Mutating an antibody Fv against a DUF3718 protein

The target is a DUF3718 domain-containing protein from Alteromonadales.

Target sequence: MKNILLALAITLLLSAYSAQSHAQNVALSLCEYVSVDDKSRLRSFLKTNKLKIRQIFDDVKCNGQNLVAFAGSNNAIKTGSLMLAKLPKATVEGLISTISSTELTAVAQKRING

Starting antibody, numbered sequentially along each chain: VH: QVQLQQSGAELVKPGASVKLSCKASGYTFTEFDMYWVKQRPGQGLEWIGEIDPEDDETNFNEKFKSKATLTVDKSSSTAYMQLSSLTSEDSAVYYCTRGIFSDYWGQGTLVTVSA VL: DIQMTQSPASLSVSVGETVTITCRASENIYNKLAWYQQKQGKSPQLLVYAASILGDGVPSRFSGSGSGTQYSLKINSLQSEDFGSYYCQHYSSLTVTFGGGTKLEIK

Backbone model:
Amino acid sequence: MKNILLALAITLLLSAYSAQSHAQNVALSLCEYVSVDDKSRLRSFLKTNKLKIRQIFDDVKCNGQNLVAFAGSNNAIKTGSLMLAKLPKATVEGLISTISSTELTAVAQKRING
Amino acid sequence: QVQLQQSGAELVKPGASVKLSCKASGYTFTEFDMYWVKQRPGQGLEWIGEIDPEDDETNFNEKFKSKATLTVDKSSSTAYMQLSSLTSEDSAVYYCTRGIFSDYWGQGTLVTVSA
Amino acid sequence: DIQMTQSPASLSVSVGETVTITCRASENIYNKLAWYQQKQGKSPQLLVYAASILGDGVPSRFSGSGSGTQYSLKINSLQSEDFGSYYCQHYSSLTVTFGGGTKLEIK
């Protein structure tokens, strides 16, 4: 039931007709999954829609924050860690000062060093 | 319908190892982390650790880091937990569950360690 | 690690009563909290996630609340099928901790 309802919501959002409308629907879904720290739905959404975090990261803001900073503000450790693993190390270096969670900052540092 | 089918009960001797399985169906196996949870008779739930089936990354409760090994077989949609150097303290029911806020649980596997 | 202190450890109540179970976290967990019910001899079942969101198919007599370090599960008008054990769980870090549990017994 949950997976069916979530897939229906994603499908309805993606049925909006313009590239800008699709980008807004993608951003809303990503922000929602990060806000509740739903790593599984985030991963499923990205795969179903053939999206890669590194390709969309710069275009998505949640409450004016980049997705990783937003994860930090919501203490969304699981989704934040998933996204950090997918981002280029240089991108993580550039955003690490925006992370307010000490645990997520440690994950970011590990990503930079690995 | 999501199902997590766990392997059958185990009766083992101290010092041995045991490998428990958890076969997933009804969802895309690689999209959800798998948690393992211990419950001793009449006791509460203890989180052992997790495995991400996509990249085999694990996180453990420090108490279990040297006790448990977590693996997956993507081709069979099956998660495994091996418990090593068994003692009577390891006698428990072990659950697999789909994380993070575990909406589906396996039926549990009873492990009894007896001399 | 974040410790979860759950209370009471056990409770003996009658059908129709209202029950409140509490969890205290050792630090802010940002509403990243789930509640589970475990009936005797069965696997746990999700009741609540994100502190206050009911899981699928969960009766409305269950409700979760709280913020910061203090969280509660409330069962209004207790039914005979509600006895068993209840556990809170945080998911606010890479490592996860359950509360010690509350055994709910029917008088």

All structures and binding effects here are computed predictions, not measurements.

Heavy Glu31, in CDR-H1, hydrogen-bonds to target Ser44 and rests against it and Lys47. Is E31Y predicted to strengthen or weaken the complex?

Result: It strengthens it greatly, and this variant becomes the working design. Tyr31 still lies against target Ser44 and Lys47, and its backbone now hydrogen-bonds to Arg43. This patch may reward a broad packing surface more than a negative charge.

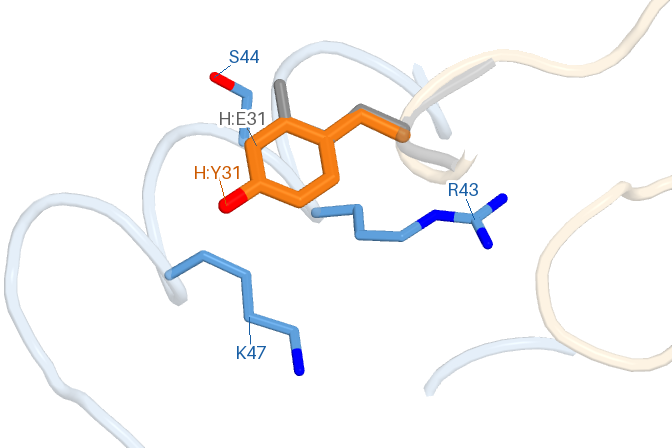
Heavy E31Y beside target Arg43, Ser44 and Lys47, with the old side chain gray, the new one orange and the target blue. Here and below, any dashes link polar atoms that lie close in one sampled model; some don't hold up in repeat predictions, and the text doesn't count them.

In CDR-H3, heavy Ile100 leans on target Lys78 and heavy Phe101 on target Asp38. Does I100T/F101E push predicted affinity up or down?

Result: Far down, with no reliable binding mode. Losing hydrophobic bulk and placing an acid near target Asp38 are both plausible causes.

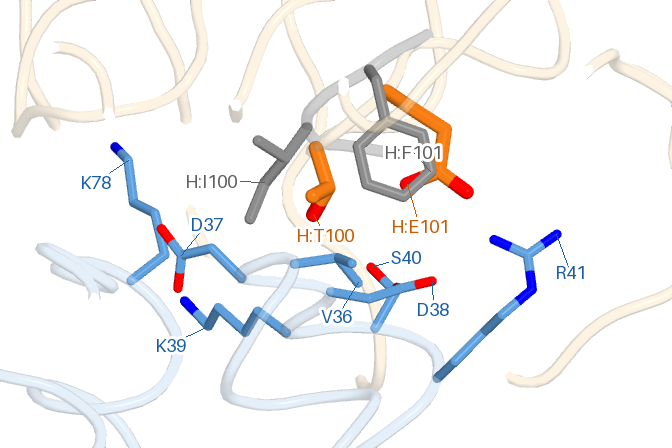
Heavy I100T/F101E overlaid on the earlier pose, near target Asp38, Arg41 and Lys78.

Heavy Asp33, in CDR-H1, forms salt bridges with target Lys39 and Arg43. Can I order D33F without expecting to lose binding?

Result: No, predicted binding drops sharply and the antibody's placement becomes uncertain. In this background, a neutral ring apparently cannot make up for the lost charge pairing.

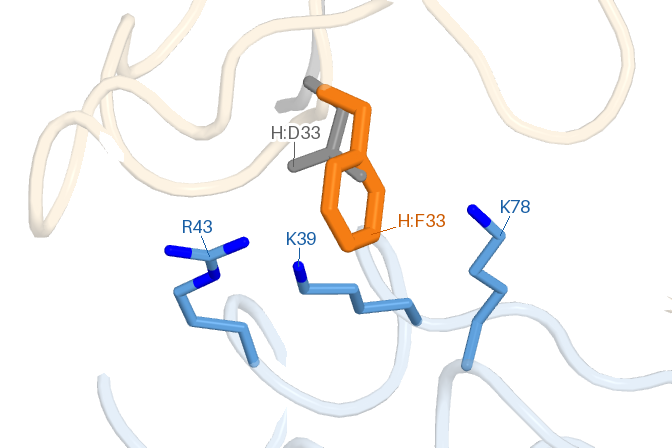
Heavy D33F overlaid on the earlier pose, with target Lys39, Arg43 and Lys78.

Heavy Glu50, in CDR-H2, pairs with target Lys78, while light Ser92, in CDR-L3, hydrogen-bonds to target Asn75. Does heavy E50I/light S92T improve predicted binding, or is it a liability?

Result: It's a serious liability, leaving no trustworthy complex. Threonine keeps a hydroxyl but isoleucine cannot form a salt bridge, so E50I is the likelier, though unproven, cause.

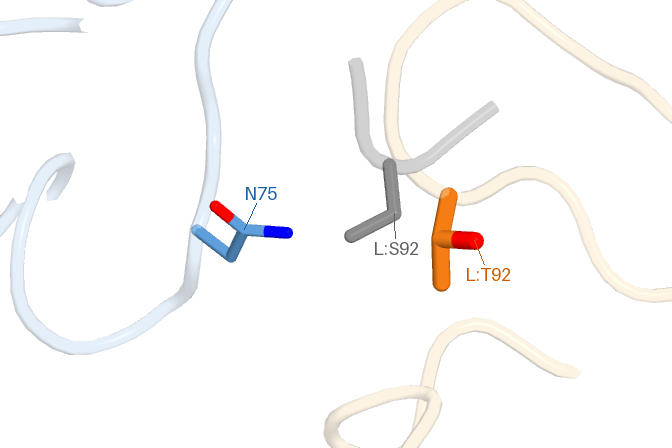
Light S92T beside target Asn75.

Heavy Tyr31 covers target Ser44 and Lys47, and heavy Asp52, in CDR-H2, forms salt bridges with target Lys39 and Arg43. Does Y31F/D52Y tighten or loosen the modelled complex?

Result: It loosens it badly, and no clear pose emerges. Y31F removes only a hydroxyl, so suspicion falls more on replacing a small, paired acid with a bulky ring.

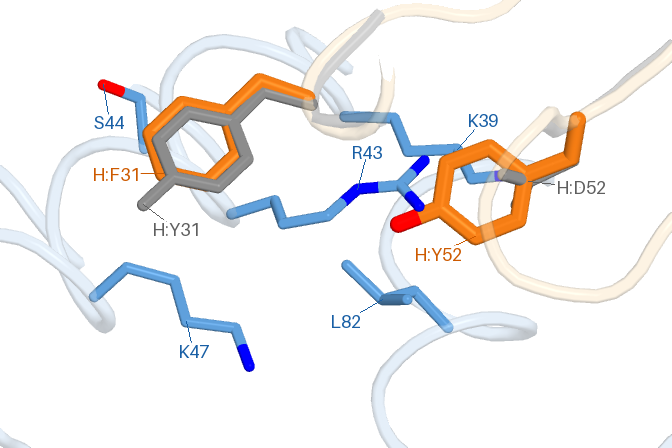
Heavy Y31F/D52Y overlaid on the earlier pose, near target Lys39, Arg43, Ser44 and Lys47.

Light Leu94, in CDR-L3, touches target Ile77, and its backbone hydrogen-bonds to Lys78 and Glu103. Heavy Tyr31 remains against target Ser44 and Lys47. Does heavy Y31L/light L94Y leave predicted binding intact?

Result: No, it impairs it severely, and the docking is unreliable. Tyrosine may crowd the light-chain loop, or branched leucine may fit heavy position 31 poorly.

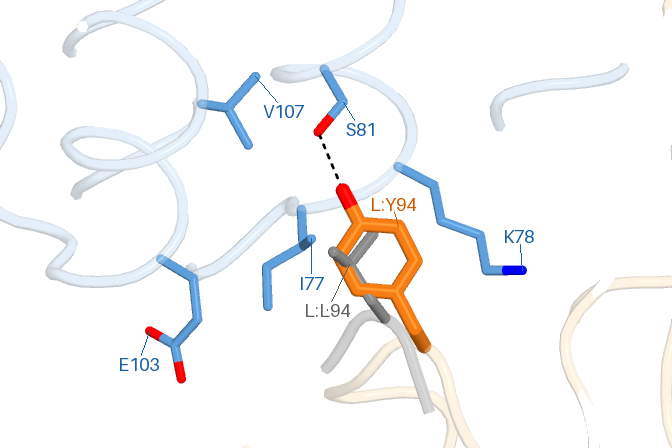
Light L94Y near target Ile77, Lys78 and Glu103.

Heavy Gly99, in CDR-H3, only grazes target Ser40, as light Ile53, in CDR-L2, does target Val36. Is heavy G99N/light I53R predicted to strengthen or weaken the complex?

Result: It strengthens it, and both mutations enter the working design. Heavy Asn99 hydrogen-bonds to target Asp38 and Ser40, while light Arg53 forms a salt bridge with target Glu32 and lies against Val36. Some contacts elsewhere go, including heavy Glu54's with target Lys86. Either mutation could help by engaging underused polar groups.

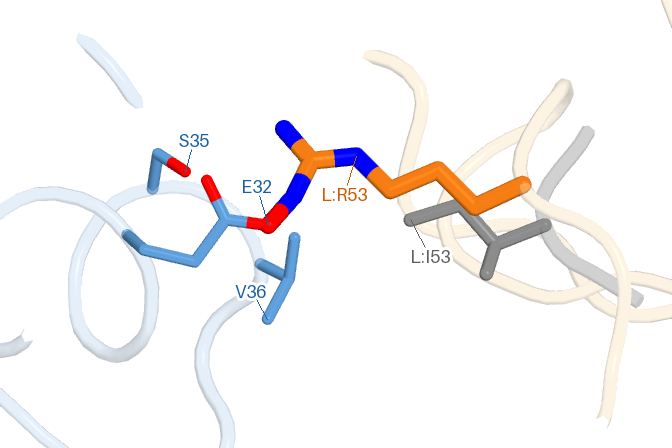
Light I53R with target Glu32, Ser35 and Val36.

Heavy Asp33 still pairs with target Lys39 and Arg43, and its backbone now bonds to Ser40. Light Ser93, in CDR-L3, has no consistent target contact. Does heavy D33F/light S93H push predicted affinity up or down?

Result: Steeply down. Heavy Phe33 settles against target Lys39 and Lys78 and keeps the backbone bond, but the salt bridges are gone. Light His93 finds no lasting partner, and light Ser92 loses a hydrogen bond to target Asn75. The new packing seems insufficient in this combination.

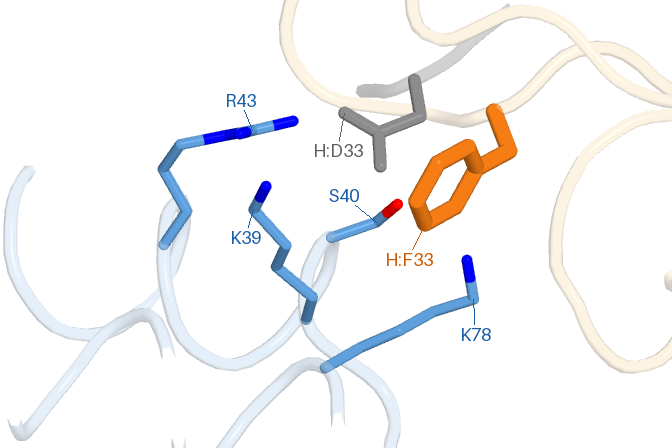
Heavy D33F among target Lys39, Ser40, Arg43 and Lys78.

Light Tyr91, in CDR-L3, just brushes target Val36, and heavy Asp33 retains its salt bridges to target Lys39 and Arg43. Can I order heavy D33F/light Y91I without expecting to lose binding?

Result: Yes, binding is predicted to improve, and the pair is carried forward. Heavy Phe33 again meets target Lys39 and Lys78, whose long hydrocarbon stems can support a ring, while light Ile91 makes no stable contact. CDR-H3 rearranges its contacts: heavy Ile100 leaves target Lys78 for Asp38 and gains a backbone hydrogen bond to Arg41. Perhaps the smaller light residue lets that loop accommodate Phe33, though Y91I is never tested alone.

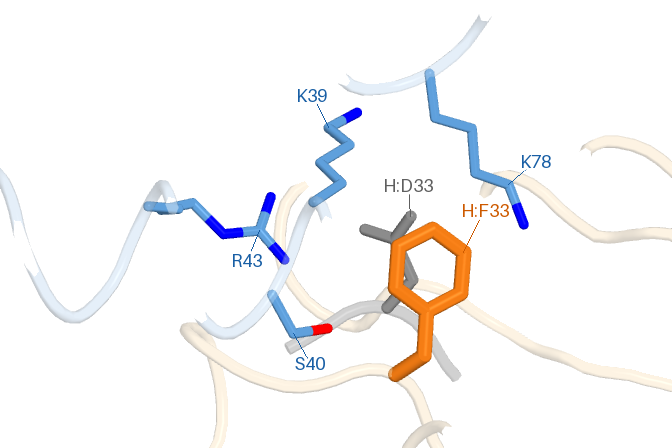
Heavy D33F with target Lys39, Ser40, Arg43 and Lys78.

Heavy Asp52 pairs with target Lys39 and Arg43, and heavy Ile100 now sits against target Asp38 and bonds to Arg41. Does D52E/I100L improve predicted binding, or is it a liability?

Result: It's a major liability, with no dependable pose. Charge and hydrophobicity are preserved, so side-chain length or branching probably matters at one or both sites.

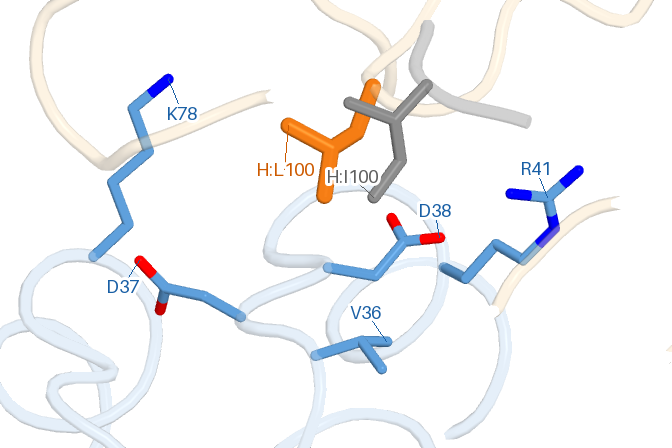
Heavy I100L near target Asp38, Arg41 and Lys78.

Heavy Tyr31 lies over target Ser44 and Lys47, and heavy Asn99 hydrogen-bonds to target Asp38 and Ser40. Does Y31M/N99E tighten or loosen the modelled complex?

Result: It loosens it considerably. Heavy Met31 keeps the packing and extends it to target Arg43. Heavy Glu99 still bonds to target Ser40 but brings a negative charge close to Asp38, and that repulsion is the likely problem.

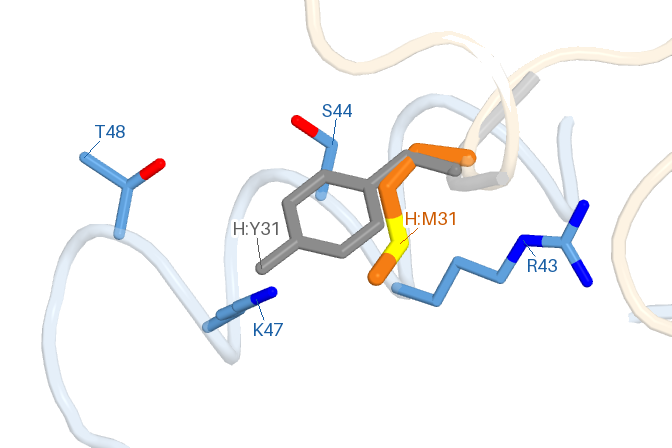
Heavy Y31M beside target Arg43, Ser44 and Lys47.

Heavy Thr30, in CDR-H1, hardly reaches target Arg43, and light Asn31, in CDR-L1, only skims target Val36. Does heavy T30D/light N31S leave predicted binding intact?

Result: No, it impairs it heavily. The new residues are just as peripheral, so the contacts do not explain the loss.

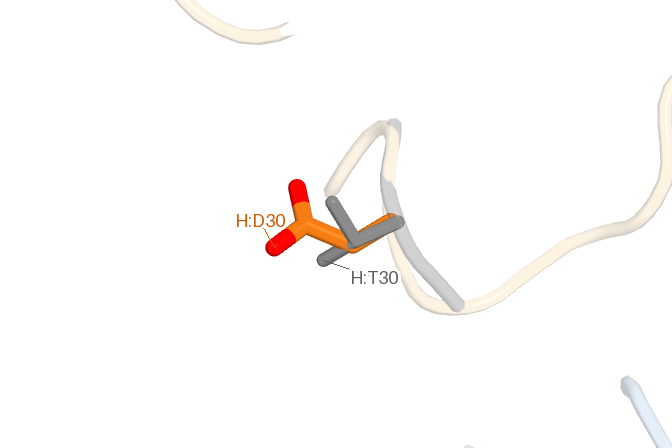
Heavy T30D, with no target residue close enough to draw.

Light Ser93 now touches target Ile77, with a backbone bond to Lys78, and heavy Tyr31 still covers target Ser44 and Lys47. Is heavy Y31M/light S93H predicted to strengthen or weaken the complex?

Result: It strengthens it, giving a new working design. Heavy Met31 adds packing against target Arg43. Light His93 nestles against target Ile77, Lys78 and Glu103, hydrogen-bonding to the glutamate. Both probably fill out the interface, yet each appeared earlier in a poorer variant, so context matters.

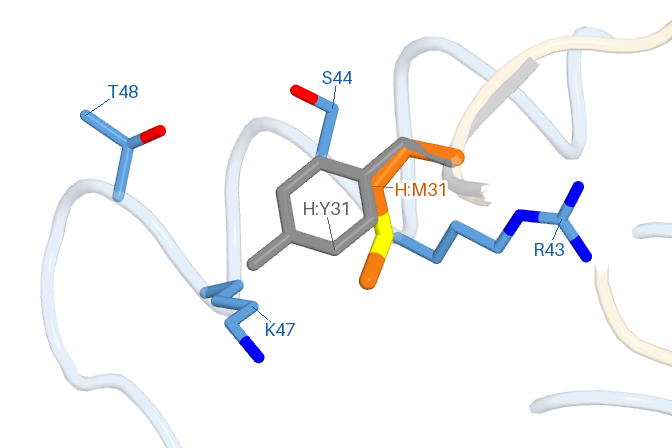
Heavy Y31M against target Arg43, Ser44 and Lys47.

Heavy Phe33 rests on target Lys39 and Lys78, its backbone bonded to Ser40. Does F33Y push predicted affinity up or down?

Result: Neither direction, it seems, so Phe33 stays. Tyrosine makes the same contacts, suggesting that the ring does the work and the hydroxyl adds little.

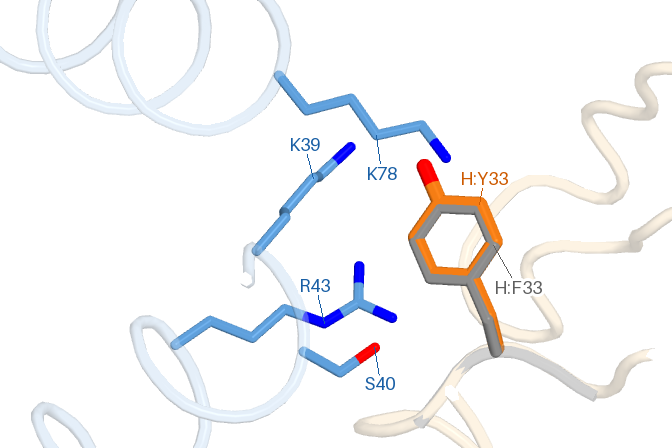
Heavy F33Y with target Lys39, Ser40, Arg43 and Lys78.

Light Tyr30, in CDR-L1, lies against target Asn74 and Asn75. Can I order Y30W without expecting to lose binding?

Result: Yes, predicted binding holds about steady, and the working design keeps Tyr30. Tryptophan covers the same asparagines, so its extra area apparently earns nothing.

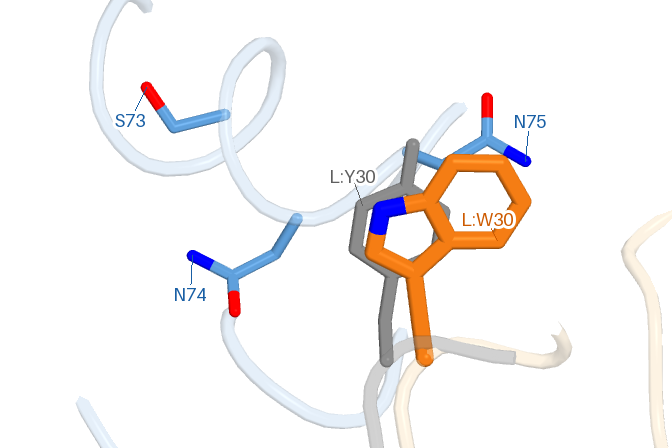
Light Y30W beside target Ser73, Asn74 and Asn75.

The best design carries heavy E31M/D33F/G99N and light I53R/Y91I/S93H, and is predicted, with a confidently modelled interface, to bind far better than the start.

Final sequence: VH: QVQLQQSGAELVKPGASVKLSCKASGYTFTMFFMYWVKQRPGQGLEWIGEIDPEDDETNFNEKFKSKATLTVDKSSSTAYMQLSSLTSEDSAVYYCTRNIFSDYWGQGTLVTVSA VL: DIQMTQSPASLSVSVGETVTITCRASENIYNKLAWYQQKQGKSPQLLVYAASRLGDGVPSRFSGSGSGTQYSLKINSLQSEDFGSYYCQHISHLTVTFGGGTKLEIK

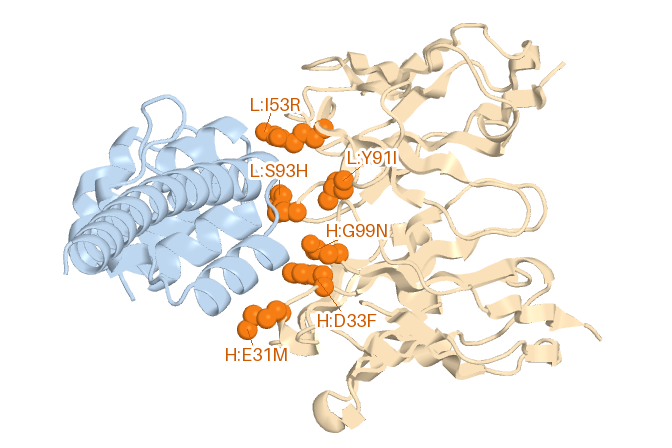
The final complex, with the target pale blue, the binder pale orange and the changed side chains as orange spheres.

The predictions favor a binder that meets this target's basic residues with both acids and packing. Heavy Asp52 pairs with target Lys39 and Arg43, and heavy Glu50 with target Lys78. Heavy position 31 suits tyrosine or methionine along target Ser44 and Lys47. Heavy position 33 takes phenylalanine or tyrosine against the lysines, but trading its aspartate for a ring pays off only with light Y91I present.

The target's acids appear to want hydrogen-bond donors or positive charge: heavy Asn99 for Asp38, light Arg53 for Glu32 and light His93 for Glu103. Either tyrosine or tryptophan at light position 30 serves target Asn74 and Asn75.

The predictions argue against putting acids near target Asp38, and for leaving heavy Glu50, Asp52, Ile100 and Phe101 and light Leu94 alone, although all of that evidence comes from paired mutations. Even conservative or peripheral changes can be costly, so each needs checking in the design that will carry it.